# Nanobody replacements at a helical face of the toxin RelE

A phenylalanine stood out from one helix of the target, the addiction module toxin RelE from Betaproteobacteria, and a nanobody gathered several side chains around its ring. Nearby lay a leucine-rich helix edged with aspartates, and beside that a short strand. Every structure and binding outcome described here was computed, and none was measured.

Target sequence: MSTVFLSPAAFQDLVRLELFLYESKDPLAGELLDFILDALQVLTHQPGMGRPVEGGLRELIISRRRSFFLARYAWDDVLDRVMVARIRHQREAGYHDDEV

Starting nanobody: EVQLVESGGGLVQPGGSLTLSCAASGFTLSSYLVAWYRQAPGKKRELVAYISSSGATLYMKSVKGRFTISRDNAKNSVYLQMNSLRAEDTAVYYCAAININKERKYWGQGTLVTVSS

Predicted starting complex, target first:
């Protein structure tokens, strides 16, 4: 099992996302912290679940309804550690693909 | 047994102050993020503030500058100091303890804060 940590930047990303949800009146407002931390728990036993991205990092997709969040993380398989570096909203999750 | 308990709620006049406590028994709180939530009648629960296991703090805009969250690991407790209270701060306040590396989360039963003349 791997130990999962959030960087200071990832915590600040959660602040920004919570405020964004409140301002947009998203139903997840007030519940984001609990939802994201629950979703990240999968990395304790499946640290390789996220797809590989640049810089030796991985990216976990966290879906809820019609929204996506992305958690970018580093996995040290020698030390069994996962460092969550950043968290962001997939801004285009709710847009129509038909816009030209 | 194993539990997380809020205390310190009560009736207070506008402009007053109140300190809420969130005390853990049966487990060590120092490795947990602790968040305060509140729920006013007829409204959805909202995040108020949290403090990470390393002591980093975060406040929602509605309470920043008036509320202070702190932890005392020797007392296995987290506190919410609420100053300059307003009628809109009236709610049931809950604390929650979360650690990604542990499956069990803890929630308190809530403590009522009423701000009224």
């Amino acid at each position: 099992m791997s130990t999962v940590f959030l960087s200071p930047a990832a915590f600040q990303d959660l602040v920004r996302l919570e405020l964004f949800l409140y301002e947009s009146k998203d139903p997840l407002a007030g519940e984001l912290l609990d939802f994201i931390l629950d979703a990240l728990q999968v990395l304790t036993h499946q640290p390789g679940m996220g797809r590989p991205v640049e810089g030796g990092l991985r990216e976990l997709i966290i879906s809820r309804r019609r929204s996506f969040f992305l958690a970018r993380y580093a996995w040290d398989d020698v030390l069994d550690r996962v460092m969550v570096a950043r968290i962001r909203h997939q801004r285009e999750a709710g847009y129509h693909d038909d816009e030209v | 047994e194993v539990q997380l308990v809020e205390s310190g709620g009560g009736l207070v006049q506008p402009g007053g102050s109140l300190t809420l406590s969130c005390a853990a028994s049966g487990f060590t709180l120092s490795s947990y993020l602790v968040a305060w939530y509140r729920q006013a009648p007829g409204k959805k629960r909202e995040l108020v503030a949290y403090i990470s296991s390393s002591g980093a703090t975060l406040y929602m805009k509605s309470v920043k500058g008036r509320f202070t969250i702190s932890r005392d690991n020797a007392k296995n407790s987290v506190y919410l100091q609420m100053n300059s209270l307003r009628a809109e701060d009236t709610a049931v306040y809950y604390c929650a303890a979360i650690n990604i590396n542990k499956e069990r989360k803890y929630w308190g039963q809530g403590t009522l804060v009423t701000v009224s003349s």

Numbering runs sequentially along each chain, not by an antibody scheme. In the starting model, binder L33 in CDR1 and Y50 and S52 in CDR2 surrounded that phenylalanine, target F11. Binder framework residues rested against target E18, L19 and Y22, while CDR3 reached from the target strand at T3 and V4 to the helix bearing D34, L37, D38 and Q41. Each candidate was made from, and compared with, the parent sequence, meaning the best design up to that point.

## Candidate 1: K105L

Binder K105, in CDR3, formed salt bridges with target D34 and D38, and was replaced by leucine. Versus the parent sequence, the K105L variant was predicted to be a far weaker binder. It could not be placed reliably on the target. Leucine has no charge to offer the aspartates, which probably explained the loss.

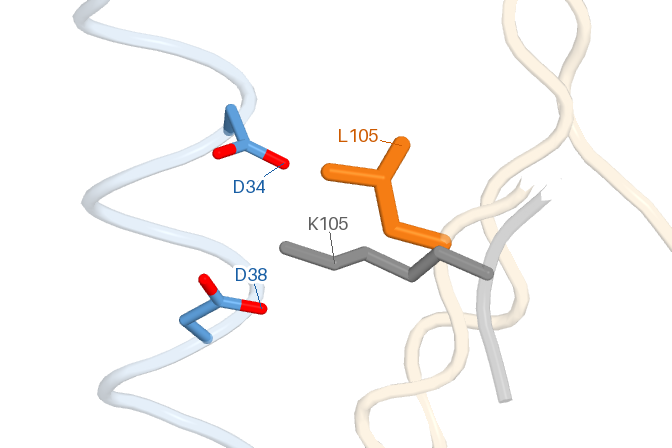
K105L is laid onto the parent's pose near target D34 and D38, with the old side chain gray, the new one orange and target residues blue. Only one of the repeated predictions is pictured each time, with dashes for its possible hydrogen bonds; the text follows the consensus of the predictions, so the two can differ.

## Candidate 2: E103L

Leucine replaced binder E103, a CDR3 residue that only grazed target Q41. Predicted binding with E103L worsened, and the model settled on no dependable pose. So marginal an original contact did not explain the decline.

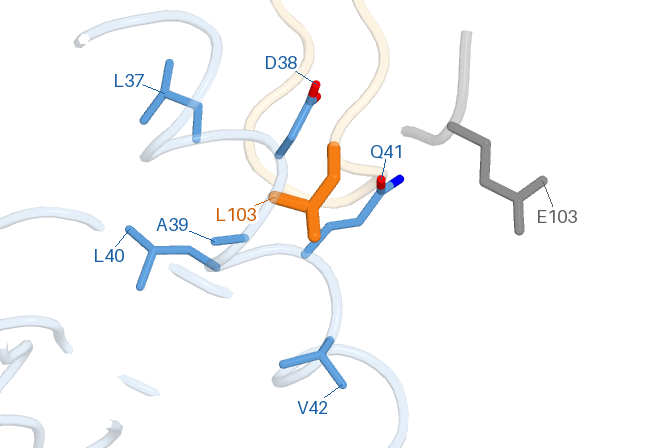
E103L is laid onto the parent's pose beside target L37, D38 and Q41.

## Candidate 3: N101L

Binder N101, in CDR3, lay against target T3 and V4 and hydrogen-bonded to the V4 backbone. According to the prediction, N101L made the binder much worse at holding the target. No trustworthy complex emerged. Leucine is close to asparagine in size but lacks its amide, so the missing hydrogen bond was a likely cause.

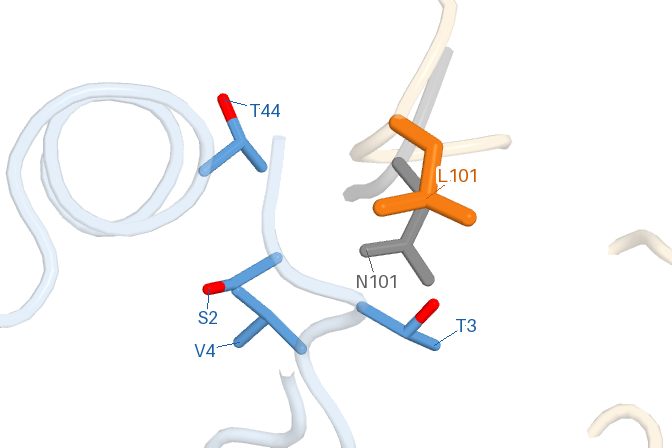
N101L is shown with target S2, T3, V4 and T44.

## Candidate 4: K105Q

Glutamine took the place of binder K105, the partner of target D34 and D38. The K105Q variant was expected to bind far more weakly than the parent sequence, and its placement was uncertain. Glutamine is polar but neutral, which suggested that the aspartates needed a positive charge and that hydrogen-bonding ability alone fell short.

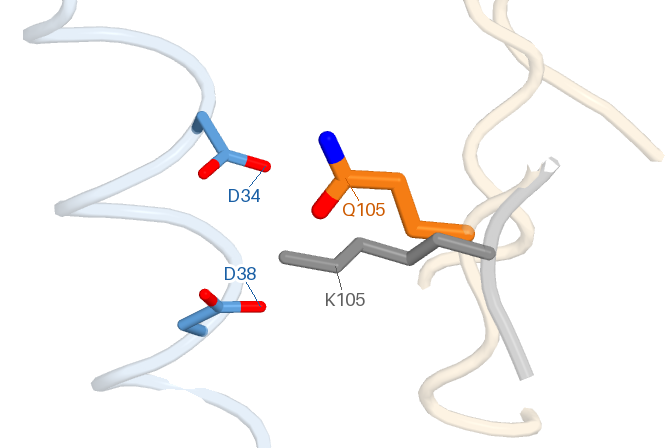
K105Q is overlaid on the parent's pose next to target D34 and D38.

## Candidate 5: I100F

Binder I100, in CDR3, nestled between strand and helix among target V4, L6, L37, L40 and Q41. With phenylalanine there, computed binding worsened sharply. The model gave no reliable arrangement to inspect, but a rigid ring was plausibly too bulky for a pocket that accommodated isoleucine.

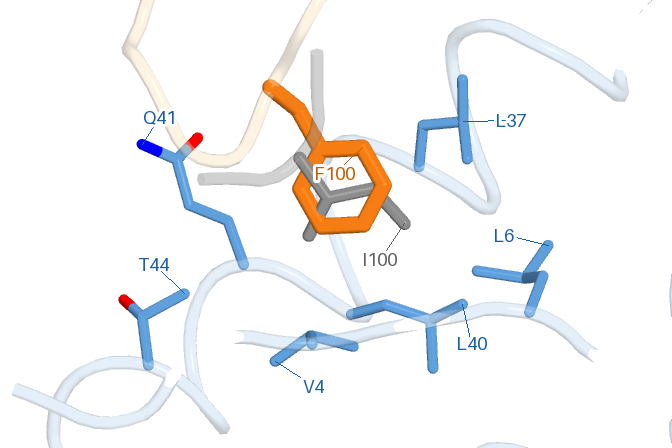
I100F is shown among target V4, L6, L37, L40 and Q41.

## Candidate 6: Y50D

Binder Y50, in CDR2, leaned on target F11 and L33 and hydrogen-bonded to the F11 backbone. Replacing it with aspartate was predicted to make the binder much worse at holding the target. The variant found no convincing pose, probably because a short, charged side chain is costly to bury against a nonpolar surface.

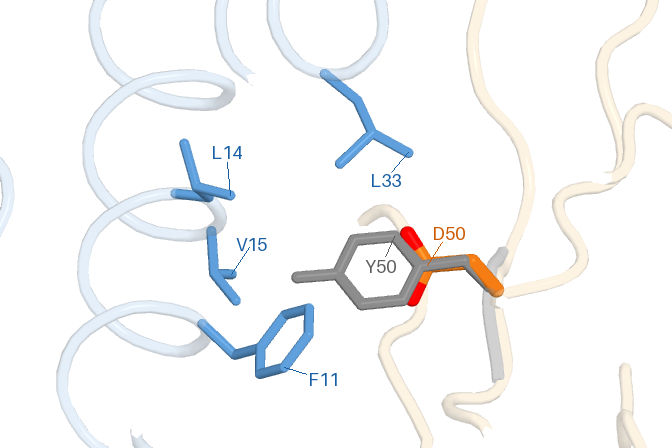
Y50D is laid onto the parent's pose near target F11, L14, V15 and L33.

## Candidate 7: Y50L

Leucine replaced the same binder tyrosine, which touched target F11 and L33 and bonded to the F11 backbone. Versus the parent sequence, the Y50L variant was predicted to be the stronger binder. L50 gave up the hydrogen bond but kept contact with target F11 and L33 and added V15. An aliphatic side chain apparently fitted this greasy patch well enough to outweigh the lost bond. Y50L was carried forward into the parent sequence.

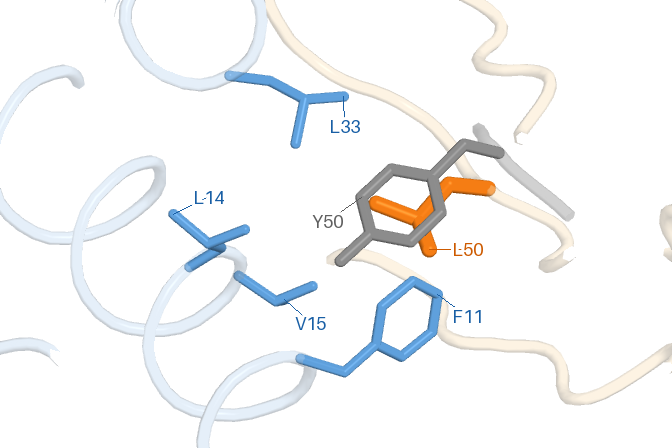
Y50L is shown with target F11, L14, V15 and L33.

## Candidate 8: K105L

In the new parent, binder K105 still paired with target D34 and D38, and was again replaced by leucine. Modelled binding with K105L worsened greatly, leaving no credible pose. The gain at binder position 50 evidently could not make up for the missing charge.

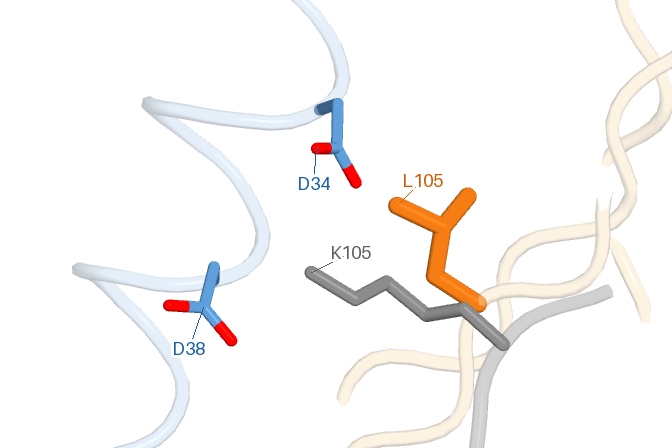
K105L is superimposed on the parent's pose beside target D34 and D38.

## Candidate 9: K102T

Binder K102, in CDR3, hydrogen-bonded through its own backbone to target Q41. According to the prediction, K102T made the binder worse at holding the target. T102 kept no consistent contact, and a bond that the parent made from the binder I100 backbone to target Q41 also disappeared. Threonine branches close to the main chain and may have shifted the loop in this particular parent.

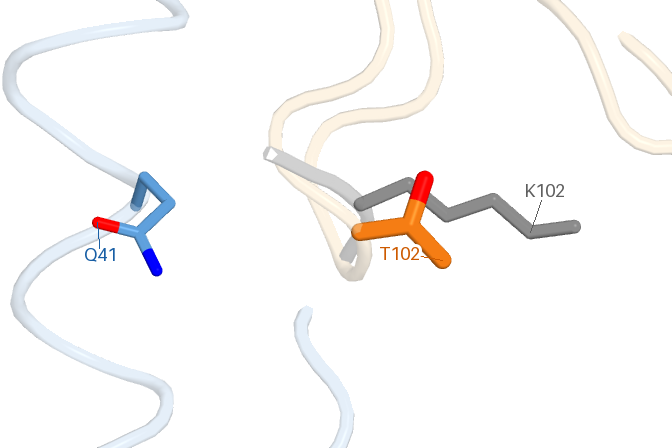
K102T is shown beside target Q41.

## Candidate 10: N101Q

Glutamine, longer by one methylene, replaced binder N101 against target T3 and V4. Compared with the parent sequence, the N101Q variant was predicted to be the weaker binder. Q101 still touched target T3 and bonded to the V4 backbone, but no longer packed against V4, and binder I100 lost target V4, L6 and L40. New contacts from binder M60 to target V15 and from binder E103 to target Q41 did not compensate. The longer amide seemed to keep its bond at the price of lifting its neighbor partly out of the pocket.

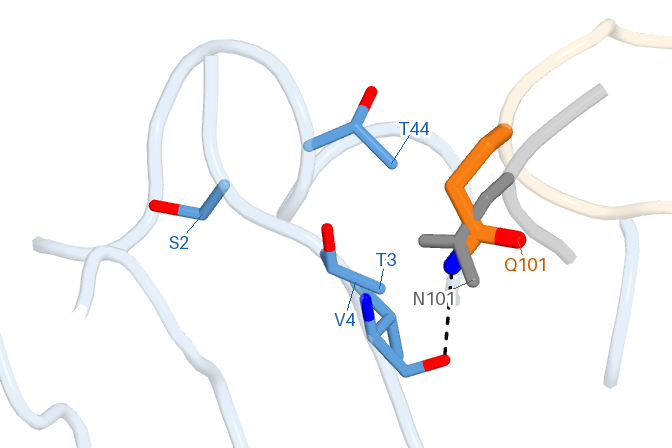
N101Q is shown near target S2, T3, V4 and T44.

## Candidate 11: K102E

Glutamate reversed the charge of binder K102, whose backbone bonded to target Q41. Predicted binding with K102E held. E102 made the same bond, suggesting that side-chain charge mattered little where the main chain made the contact. The parent sequence kept its lysine.

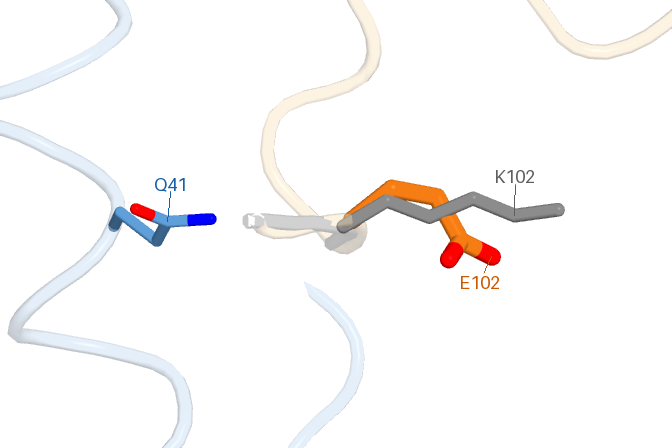
K102E is shown with target Q41.

## Candidate 12: I98V

Binder I98, in CDR3, sat against target L33, D34 and L37 in the parent. According to the prediction, shortening it to valine made the binder no better or worse at holding the target. V98 reached only target L37, so isoleucine's other contacts probably contributed little. The replacement was not kept.

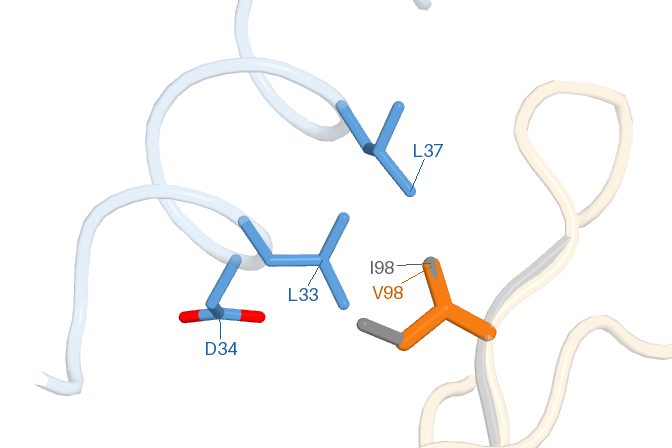
I98V is shown against target L33, D34 and L37.

## Candidate 13: L50M

Methionine replaced binder L50, which touched target F11, V15 and L33. Versus the parent sequence, the L50M variant was expected to be about as good a binder. M50 retained target F11 and L33 but not V15. A flexible, nonpolar chain of similar volume appeared to serve equally well, and leucine stayed.

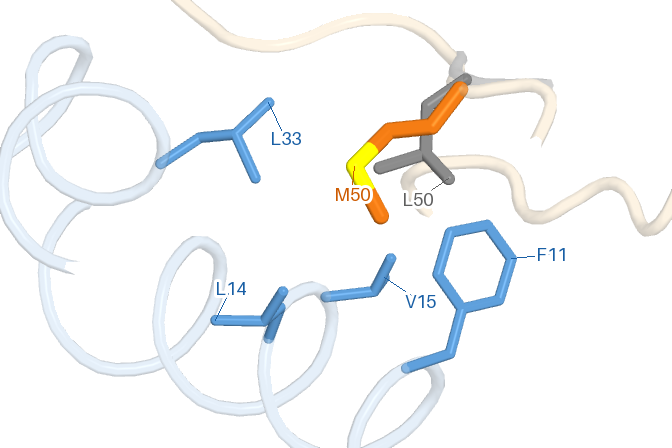
L50M is shown near target F11, L14, V15 and L33.

## Candidate 14: N101H

Histidine replaced binder N101, which touched target T3 and V4 and bonded to the V4 backbone. Computed binding with N101H worsened greatly, and no pose could be trusted. Histidine can form hydrogen bonds, but its ring probably could not match the geometry of a small amide against the strand.

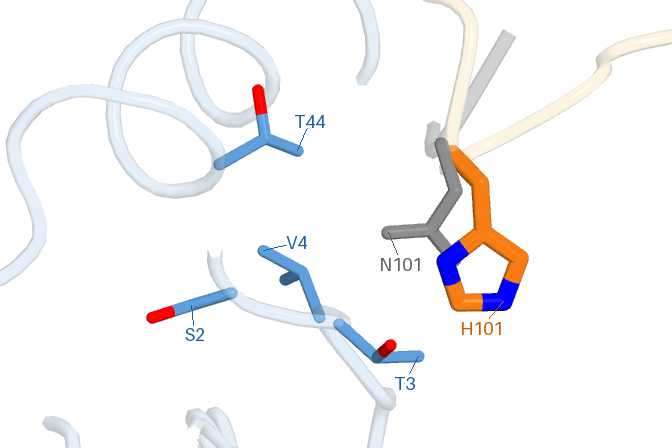
N101H is laid onto the parent's pose by target S2, T3, V4 and T44.

## Candidate 15: Y59R

Binder Y59, in CDR2, made only glancing contact with target V15. In the prediction, Y59R left the binder neither better nor worse at holding the target. R59 likewise just brushed V15, so the position seemed too peripheral for its chemistry to count. The parent sequence was unchanged.

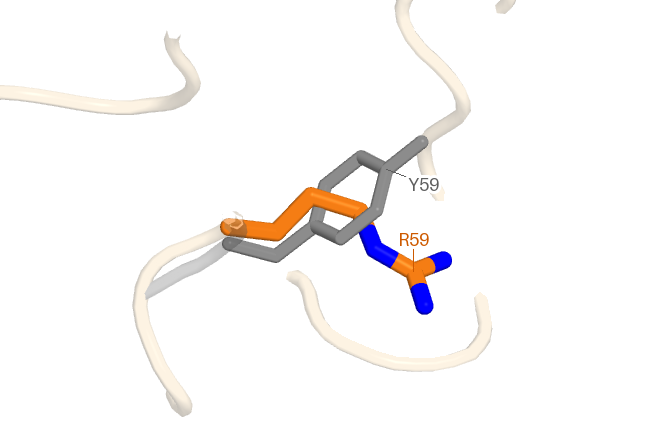
Y59R is shown with no target residue close enough to be drawn.

## Candidate 16: L50W

Tryptophan replaced binder L50 at the patch formed by target F11, V15 and L33. The L50W variant was predicted to be a weaker binder than the parent sequence. W50 touched target F11 and L33 but lost V15. Methionine had lost that contact without penalty, so the bulk and rigidity of the indole were the likelier cause.

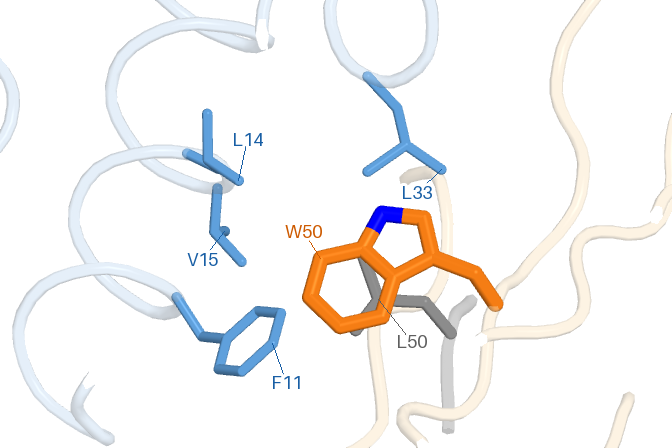
L50W is shown beside target F11, L14, V15 and L33.

## Candidate 17: I98L

Binder I98, lying against target L33, D34 and L37, was replaced by its isomer leucine. Predicted binding with I98L improved. L98 touched the same residues, and binder N101 ceased packing against target V4, so the contacts did not explain the gain. Moving the branch one carbon outward may have allowed a more comfortable fit on the helix. I98L joined Y50L in the parent sequence.

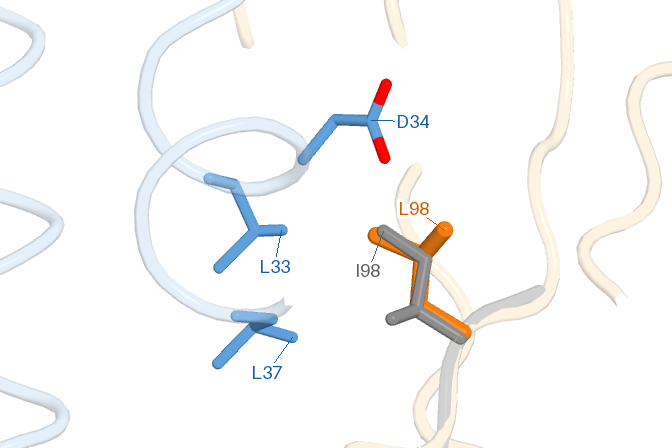
I98L is shown with target L33, D34 and L37.

## Candidate 18: K102T

With L98 in place, threonine again replaced binder K102, whose backbone still bonded to target Q41. According to the prediction, K102T made this binder no better or worse at holding the target. This time T102 preserved the bond. Across the replacements here, the outcome seemed to follow that main-chain contact more than side-chain identity. Lysine was retained.

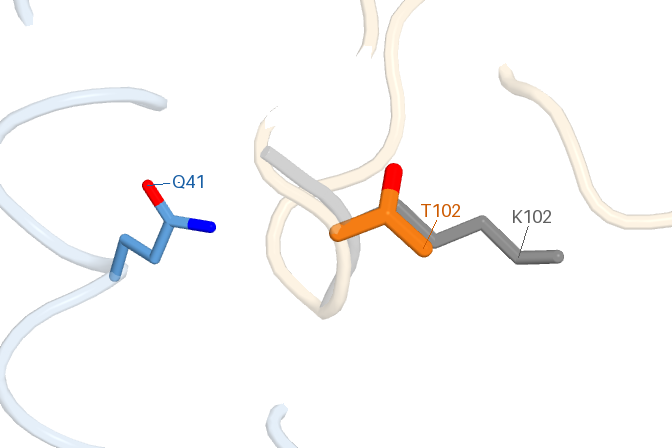
K102T is shown next to target Q41.

## Candidate 19: L50Y

Binder L50, which in this parent touched only target F11, was returned to tyrosine. Versus the parent sequence, the L50Y variant was predicted to be the weaker binder. Y50 regained the bond to the target F11 backbone and touched F11, V15 and L33, so richer contacts did not account for the result. As with tryptophan, an aromatic ring probably suited the space less well. Leucine stayed.

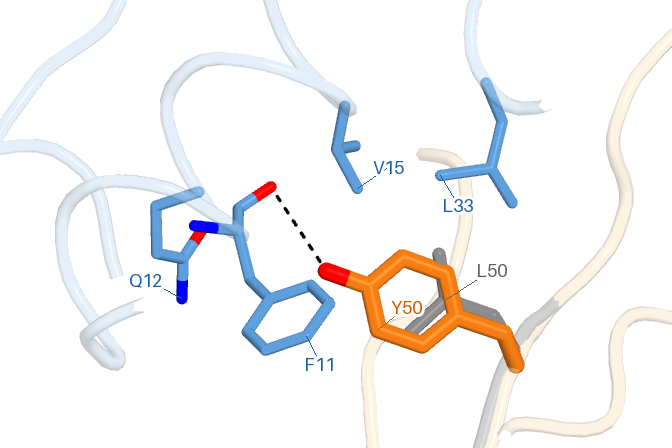
L50Y is shown with target F11, Q12, V15 and L33.

## The resulting design and the target's preferences

The best design overall carried Y50L and I98L. It was predicted to bind far better than the starting nanobody, although confidence in its modelled interface was only moderate.

Final sequence: EVQLVESGGGLVQPGGSLTLSCAASGFTLSSYLVAWYRQAPGKKRELVALISSSGATLYMKSVKGRFTISRDNAKNSVYLQMNSLRAEDTAVYYCAALNINKERKYWGQGTLVTVSS

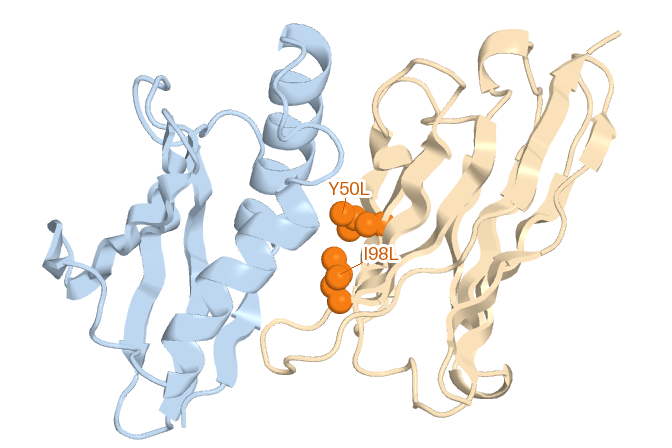
The whole final complex is shown with the target pale blue, the binder pale orange and the Y50L and I98L side chains as orange spheres.

Around target F11, the predictions favored a medium-sized, nonaromatic hydrophobic residue at binder position 50, either leucine or methionine. In CDR3 they favored leucine at 98 against the target helix, isoleucine at 100 in the pocket beside it, asparagine at 101 for the target V4 backbone, and lysine at 105 for target D34 and D38. Binder position 59 tolerated arginine, and 102 tolerated change when its backbone still reached target Q41.

The predictions argued against aspartate or large rings at binder position 50, phenylalanine at 100, a longer, bulkier or nonpolar residue at 101, leucine at 103, and a neutral residue at 105. Overall, they favored compact hydrophobic side chains on this target's nonpolar patches, with a short amide at its strand and a positive charge at its aspartates.